A tryptophan near the start of the first helix is the only aromatic residue in this binding site on bacterial tRNA-specific adenosine deaminase. A 78-residue minibinder lays four strands across that helix and the neighboring loops. Nothing here is measured in a lab: all structures and outcomes are computed predictions.

Target: MDQPLPTHEDWMQMAIALAEEAGNVGEIPVGAVVVNAMGEVLATGQNRKQRDQNPIAHAEMLAIQTACRRLGHWRLNECTLYVTLEPCPMCTGAIIQARLGLLVYGTPDPKTGTIDSVFDLAASAASNHHLQSLGGVCQEQCREQLQDWFAQHRARKKQQSLVS

Starting binder: MSRLERKALELAEELRREGNDGMVIPVGASNGDPNSFVYSIIVYTRDGAILVYILYYDDDGNIIVNPLQLQKPRRRHR

The predicted pose of the binder on its target:
Amino acid sequence: MDQPLPTHEDWMQMAIALAEEAGNVGEIPVGAVVVNAMGEVLATGQNRKQRDQNPIAHAEMLAIQTACRRLGHWRLNECTLYVTLEPCPMCTGAIIQARLGLLVYGTPDPKTGTIDSVFDLAASAASNHHLQSLGGVCQEQCREQLQDWFAQHRARKKQQSLVS
Amino acid sequence: MSRLERKALELAEELRREGNDGMVIPVGASNGDPNSFVYSIIVYTRDGAILVYILYYDDDGNIIVNPLQLQKPRRRHR
């Protein structure tokens, strides 16, 4: 089938779908996709902190690990990572260490984001890699997905408390 | 062409015939196994909804199609 190449927005819709799956099973809805230079998906990830009882099981971390395992090497310099939420310090560090070619993220994280919000970790003295990034792709959709999930989570707990 | 890829392409064509704009995105194998592909179909409906169908094999080898609505349709008012 002949179809146009995916845009950044198309790839972000895939990440949003992965986030939605995580949200449906009780995780904070964050999703990630790693794409190579040929437009092929190497790996996906979604938040699994609760399911795996693992504080580093963020969508980005899982996607990076899987992409590197599939490639048989650690460099992702010709790859793009799409993630629905601006990476935290941990994930930004992993992105730098993987020599990621391009980071594309959805909504800023004013509390812990280290690309454009709290500070630019990749541009800091602690970074040995020049990371290119693009924020705000499907930003309102990504923001609303998180906001809706937190609202539903609070409402579900309130309803269960009133019944029990 | 795999069974999963064929199913994804057939579904995408059906969705286009219904007047939607659909794009099939192949998702690479999670462990490097070429038979572990997951496919996604992103659908942009005429009334502004965004849907994603995720297609994969279950443990028995059956094709599962998991629909997700990512954005609601625009409300129409008169």
């Amino acid at each position: 089938m002949d179809q146009p190449l995916p845009t950044h927005e198309d790839w972000m819709q895939m990440a949003i779908a992965l986030a939605e799956e995580a949200g449906n099973v009780g995780e904070i809805p964050v999703g990630a996709v790693v794409v190579n230079a040929m437009g092929e998906v190497l790996a996906t990830g979604q938040n699994r902190k609760q399911r795996d009882q693992n504080p580093i099981a963020h969508a980005e971390m899982l996607a990076i690990q899987t992409a590197c395992r599939r490639l048989g090497h650690w460099r992702l310099n010709e790859c793009t990572l799409y993630v629905t939420l601006e990476p935290c310090p941990m994930c930004t560090g992993a992105i730098i260490q993987a020599r990621l070619g391009l980071l594309v993220y959805g909504t800023p994280d004013p509390k812990t984001g280290t690309i454009d919000s709290v500070f630019d970790l990749a541009a800091s003295a602690a970074s040995n890699h020049h990371l290119q990034s693009l924020g705000g792709v499907c930003q309102e959709q990504c923001r609303e997905q998180l906001q809706d999930w937190f609202a539903q989570h609070r409402a579900r707990k309130k309803q269960q408390s009133l019944v029990s | 062409m795999s069974r999963l890829e064929r199913k994804a392409l057939e579904l995408a064509e059906e969705l286009r015939r219904e007047g939607n704009d659909g794009m099939v995105i192949p998702v690479g194998a999670s462990n490097g196994d070429p038979n572990s592909f997951v496919y996604s179909i992103i659908v942009y409906t005429r009334d502004g909804a965004i849907l994603v169908y995720i297609l994969y094999y279950d443990d028995d080898g059956n094709i599962i199609v998991n629909p997700l609505q990512l954005q609601k349709p625009r409300r129409r008012h008169r």

Each design adds substitutions to the incumbent, the best binder so far, and is compared with it. Residues belong to the binder unless marked as the target's.

## Design 1

G28 in strand 1 only grazes target V41 and R70, while L68 in strand 4 rests on target A17. What does G28P+L68I do?

Prediction: The design scores far above the start and becomes the incumbent. P28 fits against target V41, L42 and R70, and I68 lies along target E20 and E21. Proline may add surface and stiffness that glycine lacks, but either substitution could account for the gain.

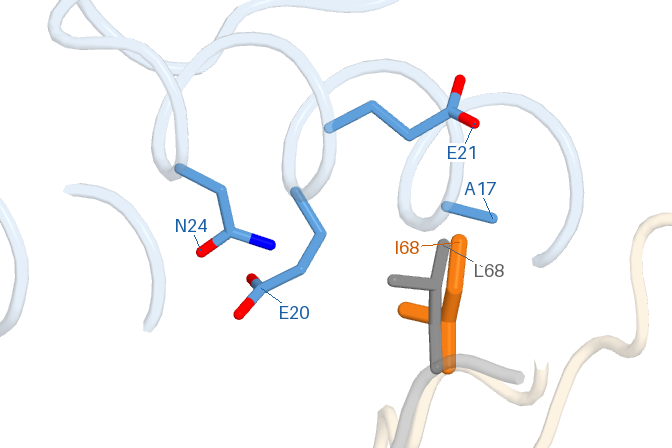
L68I is shown near target A17, E20 and E21, with the old side chain gray, the new one orange and target residues blue. Dashes in these pictures mark polar contacts in a single prediction; the text goes by what most predictions agree on, which may be fewer bonds.

## Design 2

L9 touches target M1, M23 target P6 and D10, I42 target D10 and Q13, and L70 target Q13, I16 and A17. How does L9V+M23Q+I42L+L70F fare?

Prediction: It is computed to be strongly unfavorable. V9 loses its contact, Q23 trades packing for a hydrogen bond to target D10, and L42 keeps the same partners. F70 shifts from target Q13 toward E20, perhaps because its ring is too bulky, though no single cause is isolated.

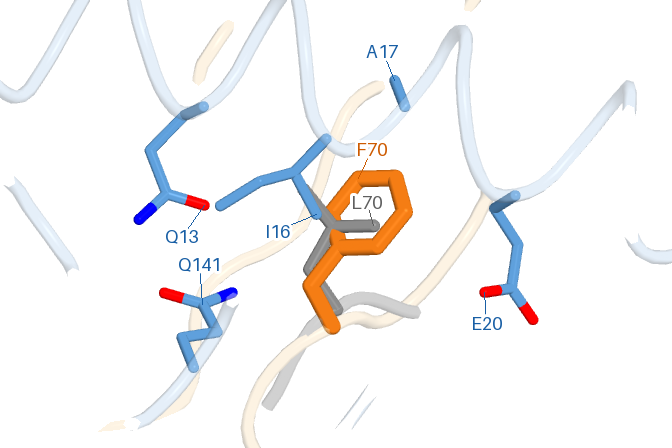
L70F is shown with target Q13, I16, A17 and E20.

## Design 3

V24 touches target M1 and forms a backbone hydrogen bond to target Q3, while I25 sits against target W11 and M14. I68 and L70 cover the target helix from Q13 to E21. What follows from V24Y+I25L+I68V+L70H?

Prediction: This design scores far below the incumbent. It cannot be placed reliably on the target, so contacts offer no explanation.

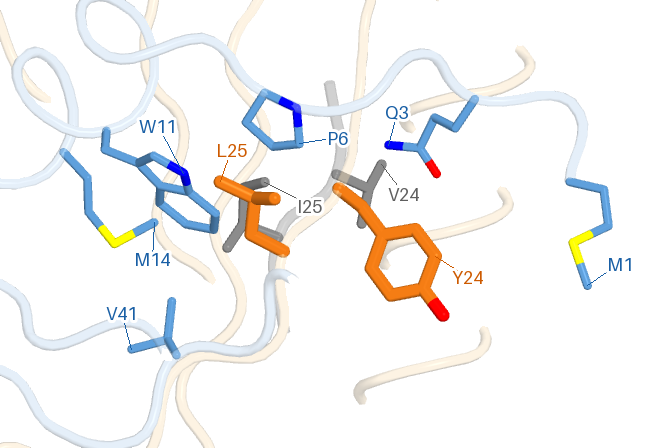
I25L and V24Y are shown with target M1, Q3, W11 and M14.

## Design 4

G22 skims target Q3, P26 touches target M1, S40 hardly reaches target M14, and L70 meets target Q13, I16 and A17. Where does G22V+P26K+S40F+L70V land?

Prediction: The set is predicted to be beneficial, and all four substitutions carry forward. F40 in strand 2 covers target M14 and L18. V70 still touches target I16 and A17, with a backbone hydrogen bond to target Q141, which Q71 now contacts too. V22 and K26 make only glancing contact, so nonpolar burial at 40 and a closer fit at 70 are the likelier contributors.

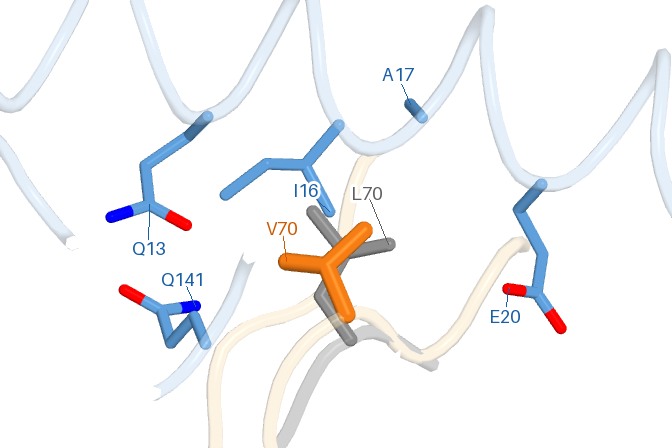
L70V is shown with target Q13, I16, A17 and Q141.

## Design 5

V52 in strand 3 faces target Q13 and A17, and V70 engages target I16, A17 and Q141. What is the effect of V52I+V70Q?

Prediction: The pair is predicted to be strongly deleterious. I52 keeps the same partners, but Q70 only brushes the target, and both its backbone hydrogen bond and Q71's contact disappear. A long polar side chain probably suits this nonpolar patch poorly, although crowding at 52 may contribute.

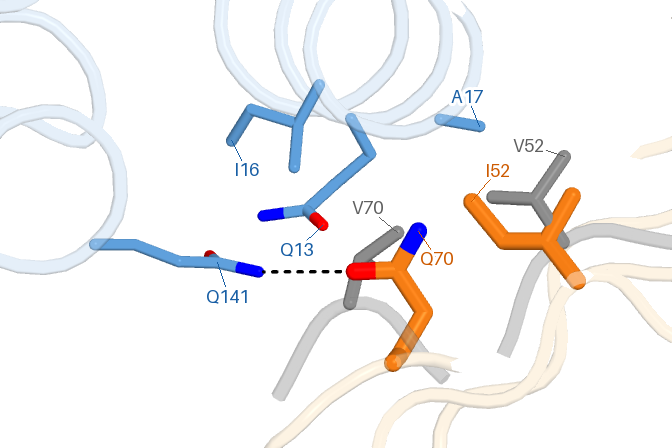
V70Q and V52I are shown with target Q13, I16, A17 and Q141.

## Design 6

Y44 in strand 2 hydrogen-bonds to target D10, and V70 lies on target I16 and A17. How does Y44F+V70H compare?

Prediction: It scores far below the incumbent. Lacking the hydroxyl, F44 loses the hydrogen bond and leans on target Q13, while H70 finds no lasting contact. Either loss could explain the drop.

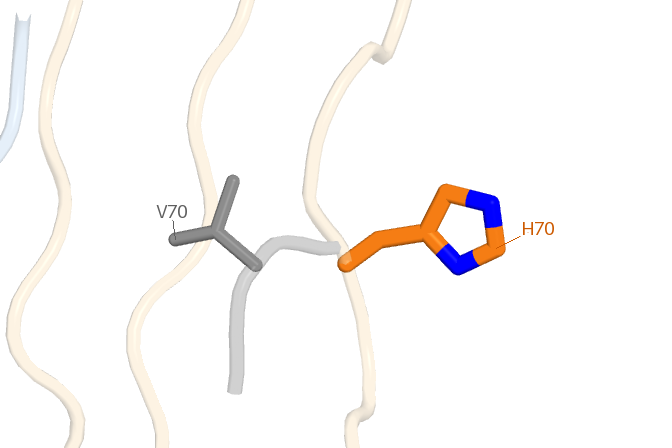
V70H is shown with the old binder laid onto the new pose and no target residue close enough to draw.

## Design 7

F37 in strand 2 grazes target R70, and I68 spans target A17, E20 and E21. What happens with F37Q+I68Y?

Prediction: The change is predicted to be neutral, so the incumbent stays. Q37 has no steady partner, while Y68 lies along target E20 and E21 and hydrogen-bonds to the latter. P28 and A29 gain backbone hydrogen bonds to target R70, but P28 and I42 lose some packing. These gains and losses may cancel.

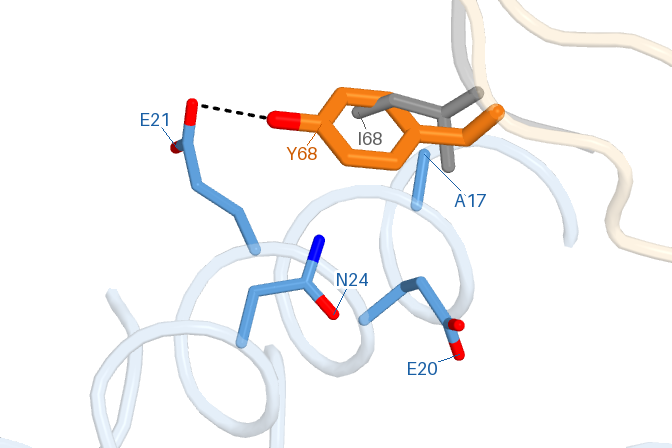
I68Y is shown with target A17, E20 and E21.

## Design 8

I42 in strand 2 contacts target D10, Q13 and M14, and Q71 rests against target Q141. What does I42L+Q71M change?

Prediction: The design scores about level with the incumbent and is not kept. L42 retains target D10 and M14, and M71 still meets target Q141. Side chains of similar size seem able to supply similar packing here.

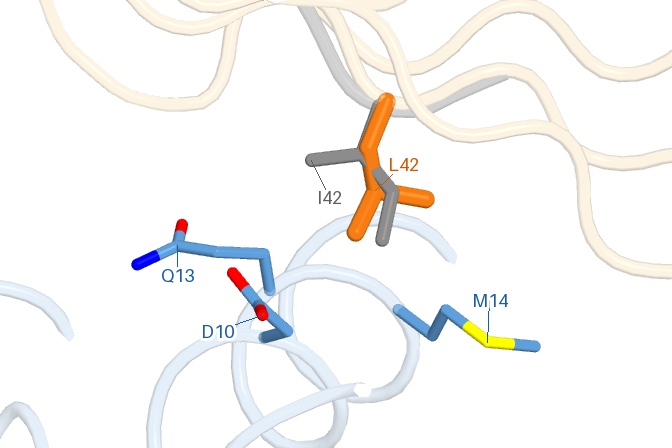
I42L is shown with target D10, Q13 and M14.

## Design 9

M23 lies against target Q3, P6 and D10, V27 against target V41, I50 against target Q13, and Q71 against target Q141. How does M23F+V27M+I50T+Q71H rank?

Prediction: The combination is computed to be unfavorable. F23 shifts to target P4 and D10, M27 adds target T44, and T50 and H71 keep their partners. P28 loses target V41 and I42 loses target M14, suggesting that bulkier strand 1 residues may disturb nearby packing.

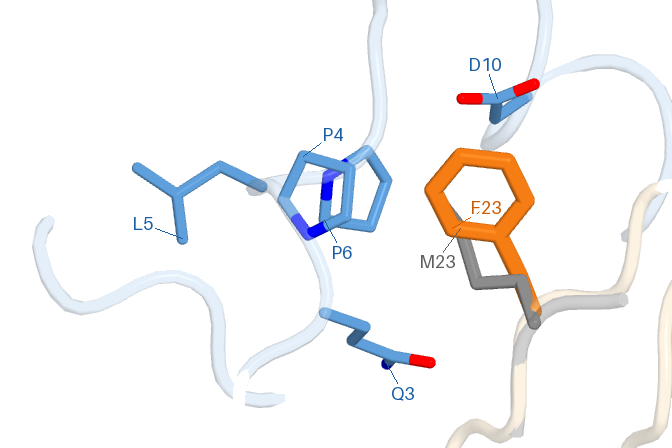
M23F is shown with target Q3, P4, P6 and D10.

## Design 10

In strand 1, I25 nestles against target W11 and M14, and P28 against target V41, L42 and R70. What comes of I25K+P28V?

Prediction: This pair scores below the incumbent. K25 keeps both partners and adds target P6. V28 gains a backbone hydrogen bond to target R70 but leaves target V41 and L42. The cost may come from that lost packing or from placing a charge among nonpolar residues.

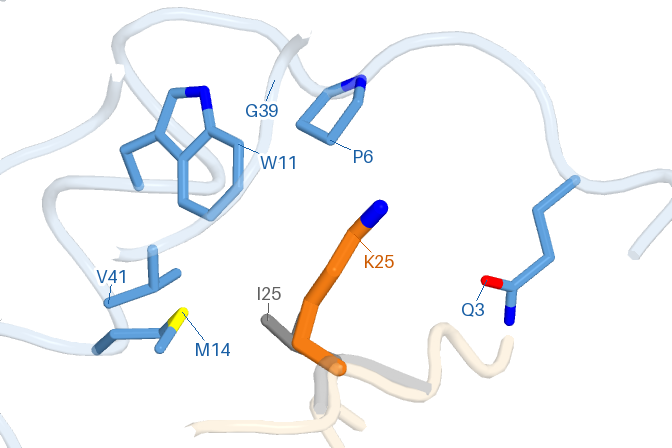
I25K is shown with target P6, W11 and M14.

## Design 11

I25 touches target W11 and M14, Y44 hydrogen-bonds to target D10, I50 meets target Q13, and Q71 meets target Q141. What does I25M+Y44M+I50A+Q71Y do?

Prediction: Together they are predicted to be strongly deleterious. M25 adds contacts and Y71 keeps its partner, but M44 and A50 scarcely reach target Q13. The hydrogen bonds from positions 44 and 70 both vanish, and these losses plausibly outweigh the added surface.

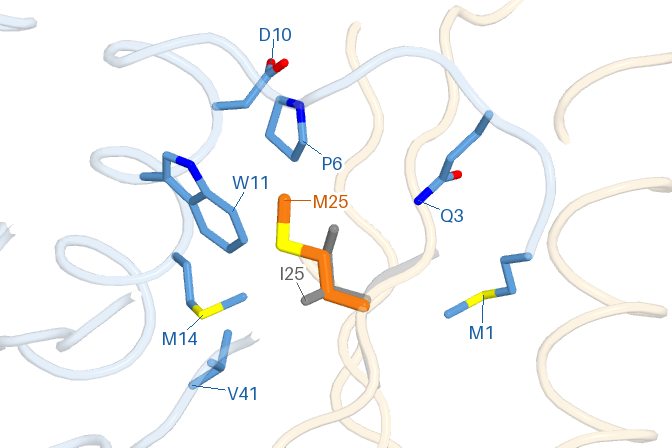
I25M is shown with target P6, D10, W11 and M14.

## Design 12

P28 covers target V41, L42 and R70, and I68 covers target A17, E20 and E21. How does P28A+I68M fare?

Prediction: It is computed to be unfavorable. M68 keeps all three partners, whereas A28 makes only a backbone hydrogen bond to target R70. As with P28V, losing the proline's packing is a likely cause, though neither design changes that position alone.

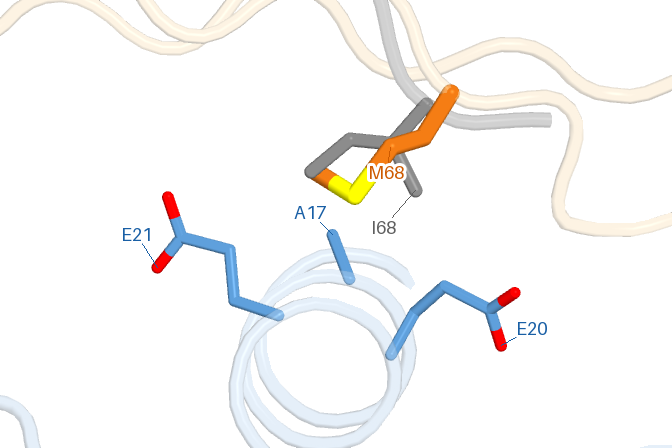
I68M is shown with target A17, E20 and E21.

## Design 13

In strand 3, V52 sits over target Q13 and A17, and I54 over target E21. Where does V52L+I54Q land?

Prediction: The design scores far below the incumbent. L52 keeps only target A17, Q54 hardly meets target E21, and V70 loses its backbone hydrogen bond. Both designs that enlarge residue 52 lose this bond, hinting that extra bulk lifts the sheet, but each includes a second substitution.

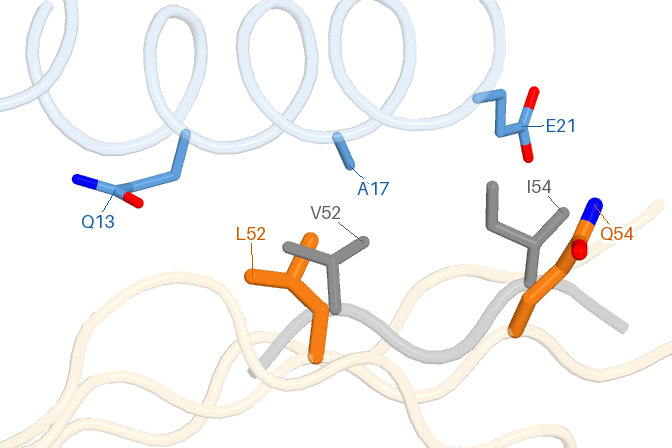
V52L and I54Q are shown with target Q13, A17 and E21.

## Design 14

I25 and I42 surround target M14, I68 spans target A17, E20 and E21, and Q71 touches target Q141. What follows from I25Y+I42N+I68E+Q71S?

Prediction: The set is computed to be strongly unfavorable. Y25 contacts target P6, W11 and M14, and N42 exchanges packing for a hydrogen bond to the backbone of target D10. E68, V70 and S71 all lose their contacts, possibly because target E20 and E21 repel the new glutamate.

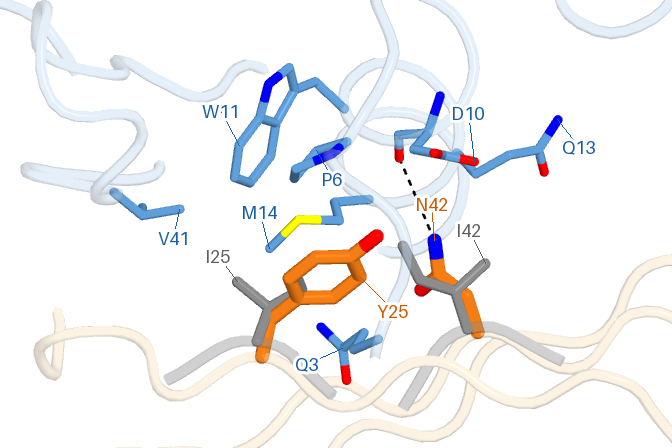
I25Y and I42N are shown with target D10, W11, Q13 and M14.

## Design 15

V27 touches target V41, Y44 hydrogen-bonds to target D10, I50 meets target Q13, and I68 lies on target A17, E20 and E21. How does V27I+Y44Q+I50E+I68V compare?

Prediction: It is predicted to be strongly deleterious. No dependable arrangement of the complex emerges, so any reason is conjecture. Removing the tyrosine and adding negative charge near an acidic helix are both candidates.

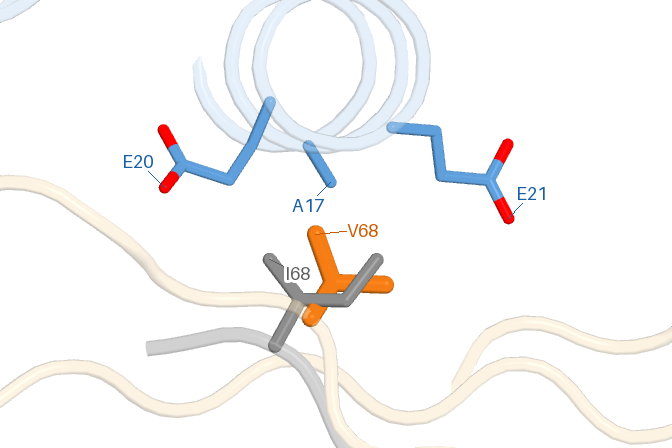
I68V is shown near target A17, E20 and E21, with the variant laid onto the earlier design's pose.

## What the predictions favor

The best overall is design 4, which carries G22V+P26K+G28P+S40F+L68I+L70V and scores far above the start.

Final binder: MSRLERKALELAEELRREGNDVMVIKVPASNGDPNSFVYFIIVYTRDGAILVYILYYDDDGNIIVNPIQVQKPRRRHR

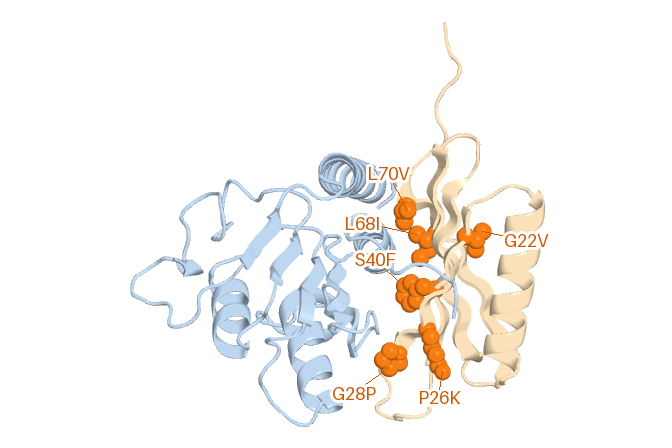
The final complex is shown with the target pale blue, the binder pale orange and side chains that differ from the start as orange spheres.

The predictions favor a largely nonpolar sheet against the target helix, although every design combines substitutions and single-position preferences remain inferences. They favor I25 on target W11 and M14, an aromatic F40 on target M14 and L18, and isoleucine or leucine at 42. Nearby, M23 covers the target's N-terminal loop, V27 and P28 meet target V41, and Y44 offers a hydroxyl to target D10.

Around target Q13, I16 and A17, they favor compact aliphatic residues: isoleucine at 50 and valine at 52 and 70, with V70's backbone hydrogen-bonded to target Q141. I54 and I68 reach target E21, with tyrosine tolerated at 68, as is methionine at 71.

The predictions argue against bulky or polar residues at 70, extra bulk at 52, charge at 25, acidic residues at 50 or 68, and replacing P28 or Y44. A new hydrogen bond gained at the expense of packing brings no predicted benefit in these designs.